# Minibinder edits against a Bradyrhizobium SnoaL-like protein

The target is a SnoaL-like domain-containing protein from Bradyrhizobium.

Target sequence: MSTELTEEVQTFFRAYCAAFETLDVEAIADCVAYPSHIVSDGDDVTLIAMSNRQECLAAMSRVVVLHRQLGAPSGRIHGLSIIALSPRLVQASLTMDVLDGTSSPLYDFQASYSLAKFSGAWRIVAIVHNQMPRLLRCIAQRQPGAT

Starting binder sequence: RRRRGRSGRDRRRDRRARRERRQYIRVFRGYLKELKRLARRTGSKRFKTLARDVRQALREMRRYPSPSWFRYGKQYYRAFGRNVLRAIEEERRR

This is the structural model for those sequences.
């Protein structure tokens, strides 16, 4: 896999992570192509299709609302694994550490992303993640008055 | 030739999700009313922010009524709702 491809994918994820850190659902949606889908695990496996930008805004707002309650935590990516299927198609897997304002861990999760390059821009076409039970455990363990 | 339909289990799961969605909407409308009252009484940005986020959740549940969309969002709404309720209860004790 080329150094240029790896750097492009890393740059993409820095922008994606920054969008969550600023609680900017519009910036998150700019990283996504349509149609796309999210597979998530929790009480059950859930699958939603995002047919357009508005559906993505709705789906991502769920996380953004809870991250606001956590004080707009930062993200740190590690364990990034990139498998290039072609110059414009990659599978990327990572661990995201979600950190508070002192860089102490709040929770972590694993996610895998299918990325495609459209007219020079990388976009997400599929997300598979275990974020939901991790975030919900974090929210439940923190007392509502802790801020 | 028969068209393939969803299983009986799938239909029951979908009916449950639709019932739960309606219940969550009712509960969140109640939260919104109380949060707006508390925001007016206290001037608190916290209650104004919570009210905005509850209003957003209500818009999402109304706009995307399908069982799969509700099941995806349900655990997030439940966790958020618990925190909203706790904030309301804490203020009432003051």
């Amino acid at each position: 896999m080329s150094t240029e491809l790896t750097e492009e994918v890393q740059t993409f994820f820095r922008a994606y992570c920054a969008a969550f850190e600023t609680l900017d659902v519009e910036a998150i949606a700019d990283c996504v192509a349509y149609p796309s889908h999210i597979v998530s695990d929790g009480d059950d496996v859930t699958l939603i299709a995002m047919s357009n930008r508005q559906e993505c805004l709705a789906a991502m707002s769920r996380v953004v609302v809870l991250h606001r309650q956590l004080g707009a935590p930062s993200g740190r990516i590690h364990g990034l694994s990139i498998i290039a299927l072609s110059p414009r198609l990659v599978q990327a897997s990572l661990t995201m550490d979600v950190l508070d304002g002192t860089s102490s861990p709040l929770y972590d999760f694993q996610a895998s992303y299918s990325l495609a390059k459209f007219s020079g821009a990388w976009r997400i076409v599929a997300i598979v993640h275990n974020q939901m039970p991790r975030l919900l455990r974090c929210i439940a363990q923190r007392q509502p008055g802790a801020t | 030739r028969r068209r393939r339909g969803r299983s009986g289990r799938d239909r029951r799961r979908d009916r449950r999700a639709r019932r739960e969605r309606r219940q969550y909407i009712r509960v969140f409308r109640g939260y919104l009313k109380e949060l707006k009252r508390l925001a007016r009484r206290t001037g608190s940005k916290r209650f104004k922010t919570l009210a905005r986020d509850v209003r957003q959740a209500l818009r999402e549940m109304r706009r995307y009524p399908s069982p799969s969309w509700f099941r995806y969002g349900k655990q997030y709404y439940r966790a958020f709702g618990r925190n909203v309720l706790r904030a309301i209860e804490e203020e009432r004790r003051r």

All structures and binding outcomes described here are computed predictions, not measurements.

## The surface around target Ala58

Design 1 applies Glu60→Gln and Ala79→Arg to the starting binder, which serves as the parent sequence until a design improves on it. The change seems to hurt predicted binding badly, and no reliable bound structure emerges. In the parent, Glu60 of binder helix 2 lies against target Ala58, hydrogen-bonds to Ser61 and forms a salt bridge with Arg62. Ala79, in helix 3, only grazes target Leu136 and Ile139. Glutamine removes the charge behind the salt bridge, while arginine puts a long, charged side chain beside hydrophobic residues. Either could be responsible, and neither is kept.

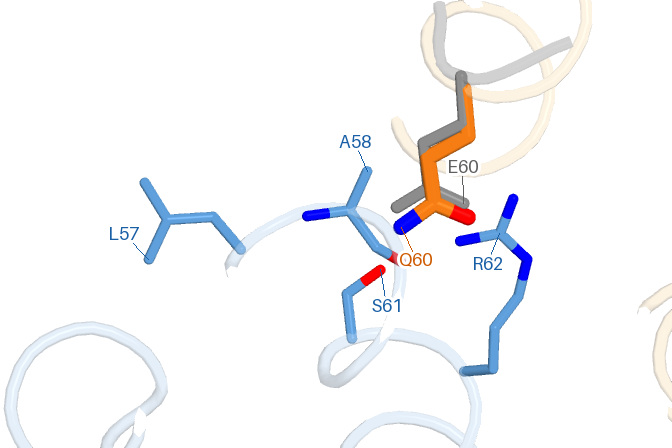
Glu60→Gln, overlaid on the parent's pose near target Ala58, Ser61 and Arg62, with the old side chain in gray, the new one in orange and target residues in blue. In every panel, a dashed line is a polar contact in that particular model; some don't hold up in repeat predictions, and the text doesn't count them.

Design 2 combines Glu60→Tyr and Trp69→Ile. This variant is predicted to bind far less strongly than the parent sequence. Tyr60 rests on target Leu57, Ala58 and Ser61 but gives up the polar bonds of the glutamate. Binder Trp69 spans target Ile48, Glu55, Ala58 and Ala59, whereas isoleucine reaches only Glu55, which suggests that a broad ring is needed to cover this patch. The salt bridge from binder Arg78 to target Asp43 also disappears. Both edits are dropped.

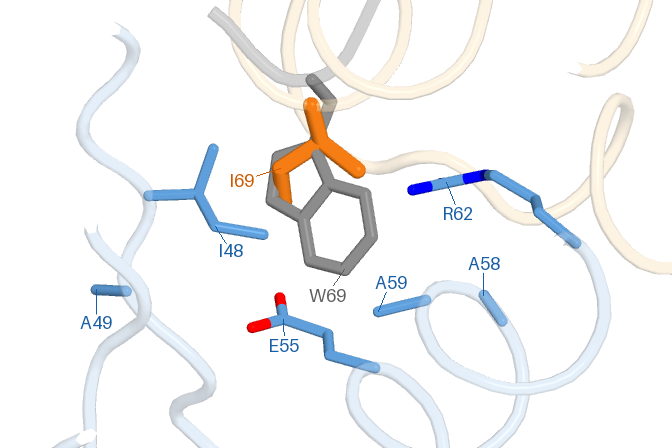
Trp69→Ile beside target Ile48, Glu55, Ala58 and Ala59.

## Helix 3 and the loop before it

Design 3 introduces Arg71→Tyr and Phe80→Trp. Following these edits, modelled binding is much weaker. Binder Arg71 just brushes target Thr46, and the tyrosine finds no lasting contact. Phe80 sits on target Val65 and Gln69, while the larger tryptophan sits on Val65 and Leu66. Nearby, binder Tyr76 trades target Val63 for Leu136, and binder Tyr64 loses its hydrogen bond to the backbone of target Gln54. These modest rearrangements do not readily explain so large a decline. The parent sequence stays.

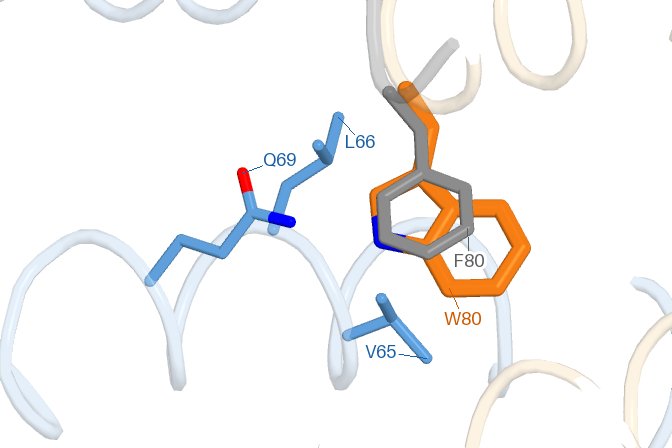
Phe80→Trp with target Val65, Leu66 and Gln69.

Design 4 pairs Tyr77→Met with Ala79→Leu. Relative to the parent sequence, the pair makes the predicted interaction weaker. Binder Tyr77 both leans on and hydrogen-bonds to target Arg62, which methionine hardly reaches. Leu79 does pack against target Leu136 and Ile139, but binder Gln75 and Tyr76 come away from target Met132, and Tyr76 also leaves Val63. The added bulk may displace the helix, or the lost hold on Arg62 may matter more. Neither edit is retained.

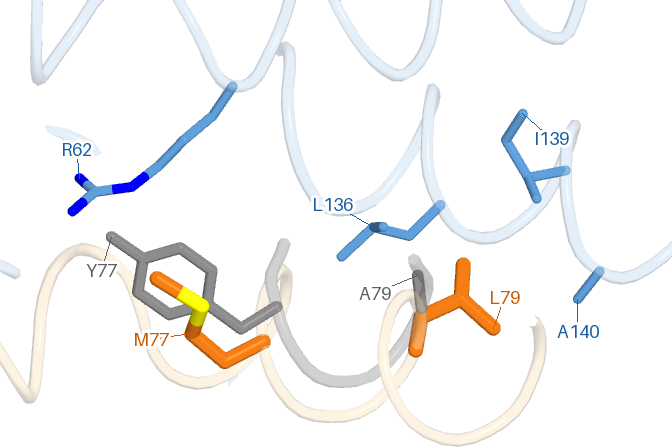
Tyr77→Met and Ala79→Leu with target Arg62, Leu136 and Ile139.

Design 5 carries Tyr64→Gly and Tyr76→Gln. Predicted affinity goes down. Tyr64, in the binder loop before helix 3, covers target Glu55 and Ala58 and bonds to the Gln54 backbone. Glycine does none of this and probably loosens the loop. Gln76 still meets target Arg62, Leu66 and Met132, but it loses Val63 and brings a polar amide to a largely hydrophobic site. Either loss of a ring could account for the result, and both tyrosines stay.

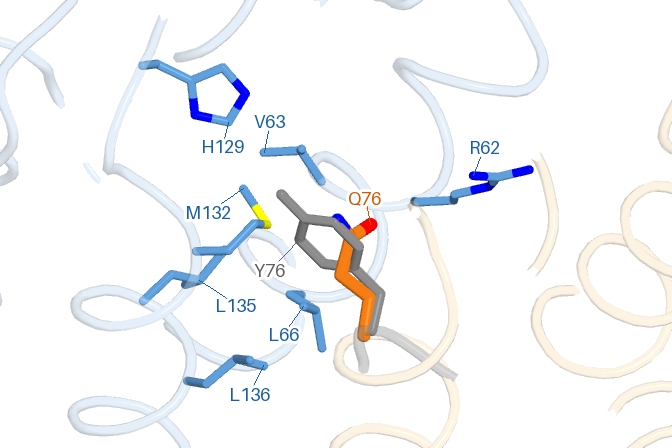
Tyr76→Gln among target Arg62, Val63, Leu66 and Met132.

## The C-terminal part of helix 3

Design 6 makes the single edit Asn83→Glu. The change seems to help predicted binding a great deal. Binder Asn83 touches and hydrogen-bonds to target Gln69. The longer glutamate gives up that bond but still lies against Gln69, reaches Ile139 and forms a salt bridge with target Arg142. Binder Ala79 and Phe80 also settle onto target Leu66, although Glu60 loses its bond to target Ser61. The new charge pair probably anchors this part of the helix. Design 6 becomes the parent sequence.

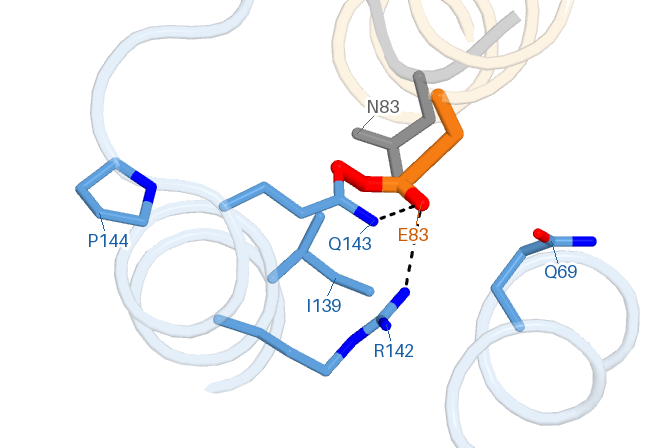
Asn83→Glu with target Gln69, Ile139 and Arg142.

Design 7 tests Glu89→Gln. The variant is predicted to bind about as strongly as the parent sequence. Neither side chain makes a stable contact with the target, so the charge at this position appears to matter little. Binder Tyr76 slips off target Leu66 without evident cost. The edit is not carried forward.

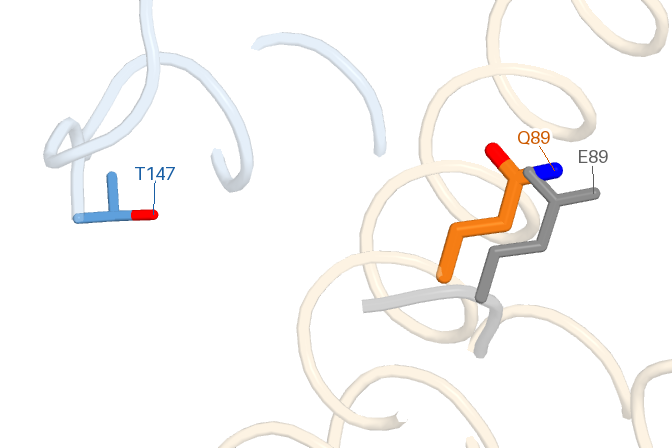
Glu89→Gln with target Thr147.

## The faces opposite target Arg68 and Arg62

Design 8 joins Asp53→Met with Ala79→Val. Following these edits, the binder is expected to bind far more weakly, and its placement on the target is uncertain. In the parent, Asp53 of helix 2 rests on target Val65 and forms a salt bridge with Arg68, which neutral methionine cannot reproduce. Ala79 now lies against target Leu66, where a branched valine may fit poorly, and valine is also less suited to a helix. The two effects cannot be separated, and both edits are discarded.

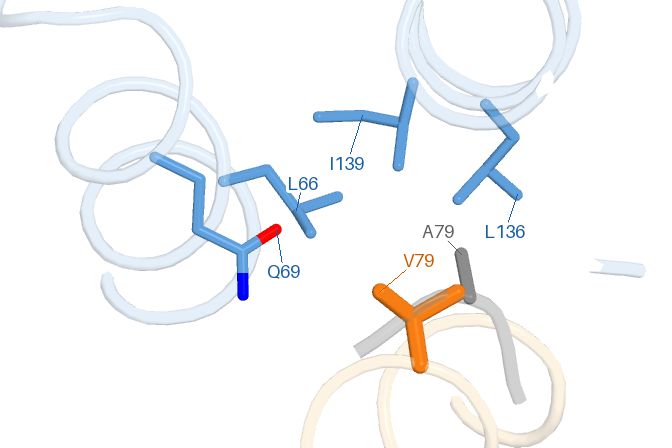
Ala79→Val near target Leu66, Leu136 and Ile139.

Design 9 contains Arg52→Gln and Trp69→Arg. Relative to the parent sequence, they make the modelled interaction much weaker. Glutamine removes a positive charge close to target Arg68, which in principle relieves repulsion. However, binder Arg69 makes no stable contact in place of the tryptophan's packing on target Ile48, Glu55, Ala58, Ala59 and Arg62. The binder shifts, and its Glu60 and Tyr64 both leave target Ala58. As in design 2, losing the tryptophan is a plausible cause, though it is not tested alone. The parent sequence is unchanged.

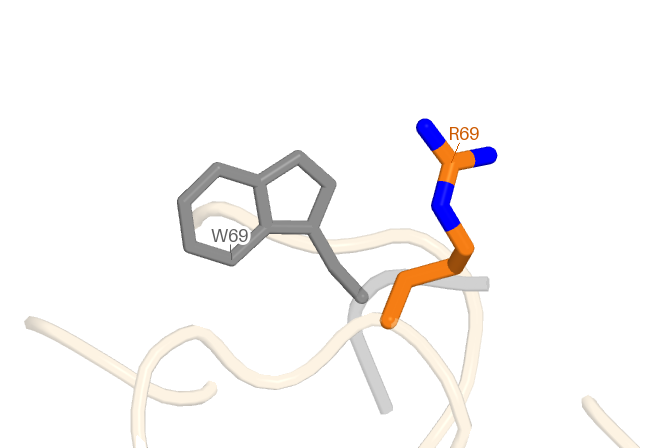
Trp69→Arg, with the parent binder overlaid on the new pose and no target residue close enough to be drawn.

Design 10 combines Glu60→His and Tyr77→Asp. Predicted affinity goes up. In the current parent, binder Glu60 only rests on target Ala58, and Tyr77 scarcely reaches target Arg62. His60 keeps the Ala58 contact and restores the hydrogen bond to Ser61, while Asp77 forms a salt bridge with Arg62. Position 60 therefore need not be acidic, at least when position 77 supplies the charge. The gain may come from either edit or both, and design 10 becomes the parent sequence.

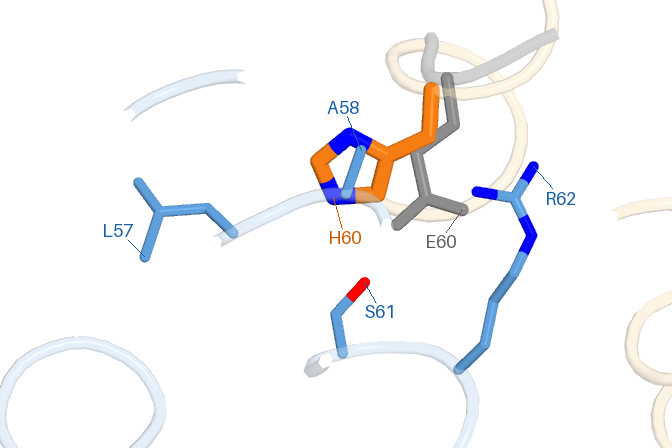
Glu60→His with target Ala58, Ser61 and Arg62.

## The aromatic residues of helix 3

Design 11 makes the edit Tyr76→Phe. It seems to do little or nothing to predicted binding. Phenylalanine contacts target Arg62, Val63 and Met132 just as tyrosine does, suggesting that the ring does the work and the hydroxyl is dispensable. The parent sequence keeps Tyr76.

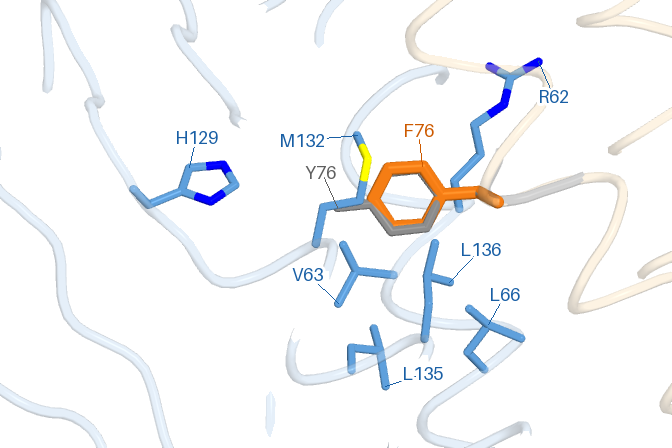
Tyr76→Phe among target Arg62, Val63 and Met132.

Design 12 tests Tyr72→Phe. This variant is expected to bind about as strongly as the parent sequence. Binder Tyr72 lies against target Ser40 and Ile48, both in strands, and against the helical Ala59 and Met132. Phenylalanine preserves this packing and adds Thr46, so here too the hydroxyl appears optional. The edit is not adopted.

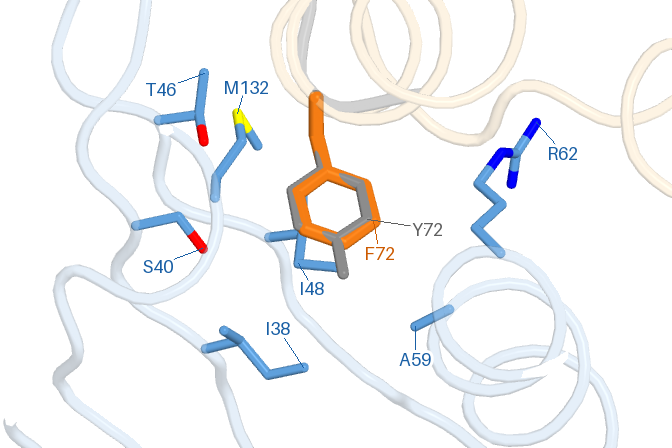
Tyr72→Phe with target Ser40, Thr46, Ile48, Ala59 and Met132.

Design 13 pairs Asp53→Met with Tyr72→Arg. Following these edits, predicted binding is far weaker, with no dependable model of the complex. Methionine again removes the partner of target Arg68, and arginine brings a charge to the mostly nonpolar site formed by target Ile48, Ala59 and Met132. Both designs containing Met53 fare poorly, but each carries another plausible cause. Neither edit is kept.

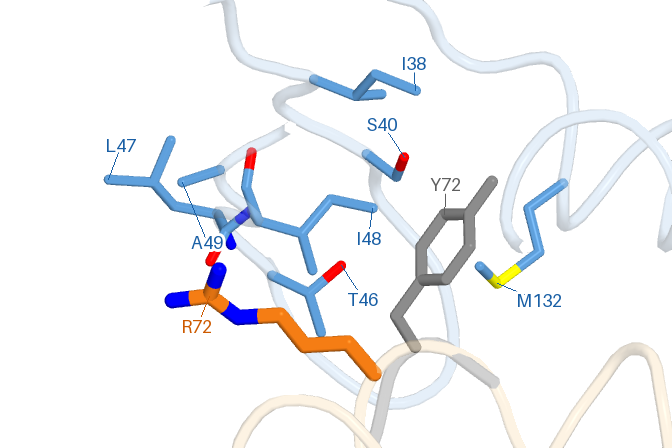
Tyr72→Arg, overlaid on the parent's pose near target Ser40, Ile48 and Met132.

## Contacts with target Asp43, Arg62 and Arg142

Design 14 introduces Gln75→Leu and Asp77→Ser. Relative to the parent sequence, they make the computed interaction much weaker and leave the binding mode unresolved. Binder Gln75 lies against target Gly42, Asp43 and Met132 and hydrogen-bonds to the Asp43 backbone. A leucine side chain cannot make that bond, and serine lacks the charge that pairs Asp77 with target Arg62. Either loss may contribute, and the parent sequence stays.

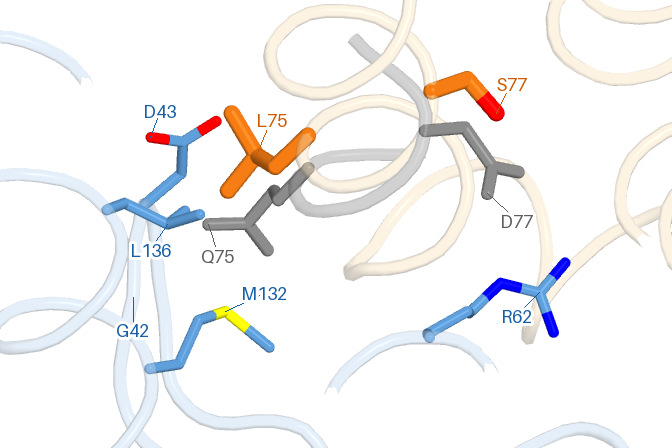
Gln75→Leu and Asp77→Ser, overlaid on the parent's pose near target Asp43, Arg62 and Met132.

Design 15 carries Tyr76→Arg and Glu83→Lys. Predicted affinity falls sharply, and the binder cannot be placed with confidence. Arg76 replaces the ring that covers target Val63 and Met132 with a positive charge next to target Arg62. Lys83 reverses the charge that pairs with target Arg142. Repulsion is plausible at both sites, and both edits are dropped.

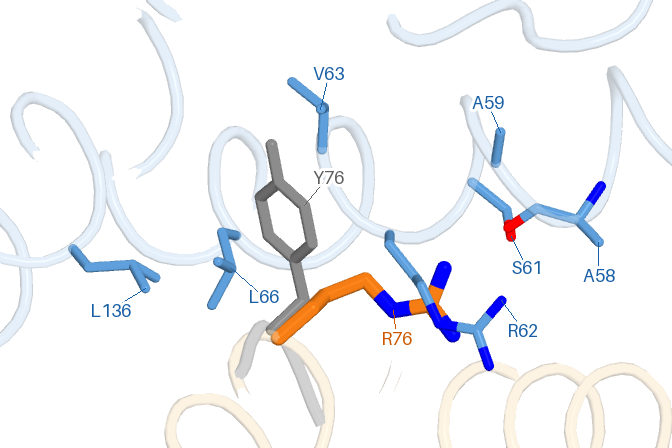
Tyr76→Arg, overlaid on the parent's pose near target Arg62, Val63 and Leu66.

Design 16 combines Ala57→Leu and Gln75→His. The change seems to help predicted binding. Binder Ala57 has no lasting target contact, and leucine only skims target Ser61, Arg62 and Val65. His75 hydrogen-bonds to target Asp43 and stays against Met132, so it retains the polar role that leucine could not fill in design 14. Binder Tyr76 gains target Leu66 and Leu135, and Asp77 now also packs against target Arg62, while Ala79 leaves target Leu66. Closer seating of this part of helix 3 may explain the gain, which cannot be assigned to one edit. Both are kept.

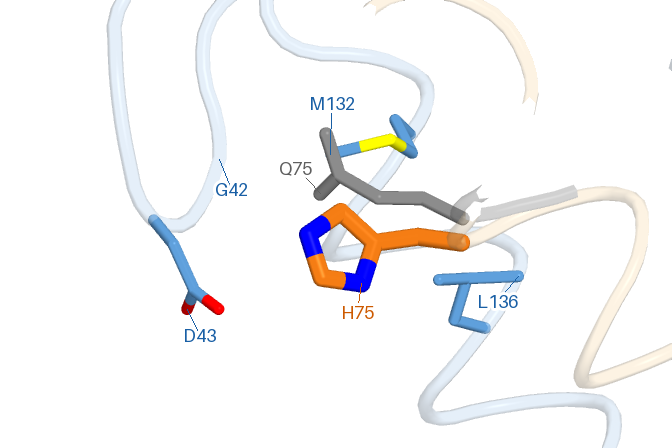
Gln75→His with target Gly42, Asp43 and Met132.

## The complex and what the target wants

Design 16 is the best overall. It carries Ala57→Leu, Glu60→His, Gln75→His, Tyr77→Asp and Asn83→Glu, has a confidently modelled interface, and is predicted to bind far more strongly than the starting binder.

Final binder sequence: RRRRGRSGRDRRRDRRARRERRQYIRVFRGYLKELKRLARRTGSKRFKTLARDVRQLLRHMRRYPSPSWFRYGKHYDRAFGREVLRAIEEERRR

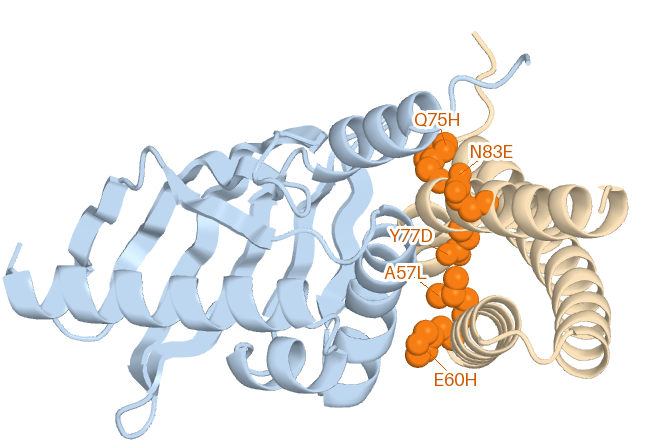
The whole final complex, with the target in pale blue, the binder in pale orange and the side chains that differ from the start as orange spheres.

The predictions favor an aromatic core. Binder Tyr64 and Trp69 cover the surface around target Glu55 and Ala58, Tyr72 sits on Ile48 and Ala59, Tyr76 meets Val63, Leu66, Met132 and Leu135, and Phe80 rests on Val65, Leu66 and Gln69. Phenylalanine serves about equally well at binder position 72 or 76.

Around this core, they favor acidic side chains facing the target's arginines: binder Asp53 with Arg68, Asp77 with Arg62 and Glu83 with Arg142. The evidence is strongest for Glu83, the only improving edit tested alone. Hydrogen-bonding side chains suit binder positions 60 and 75, where histidines engage target Ser61 and Asp43.

The predictions disfavor designs that replace the core rings with smaller or charged residues, neutralize or reverse those acids, or enlarge binder Ala79 or Phe80. These cautions all come from paired edits, so the cost of each individual edit remains uncertain.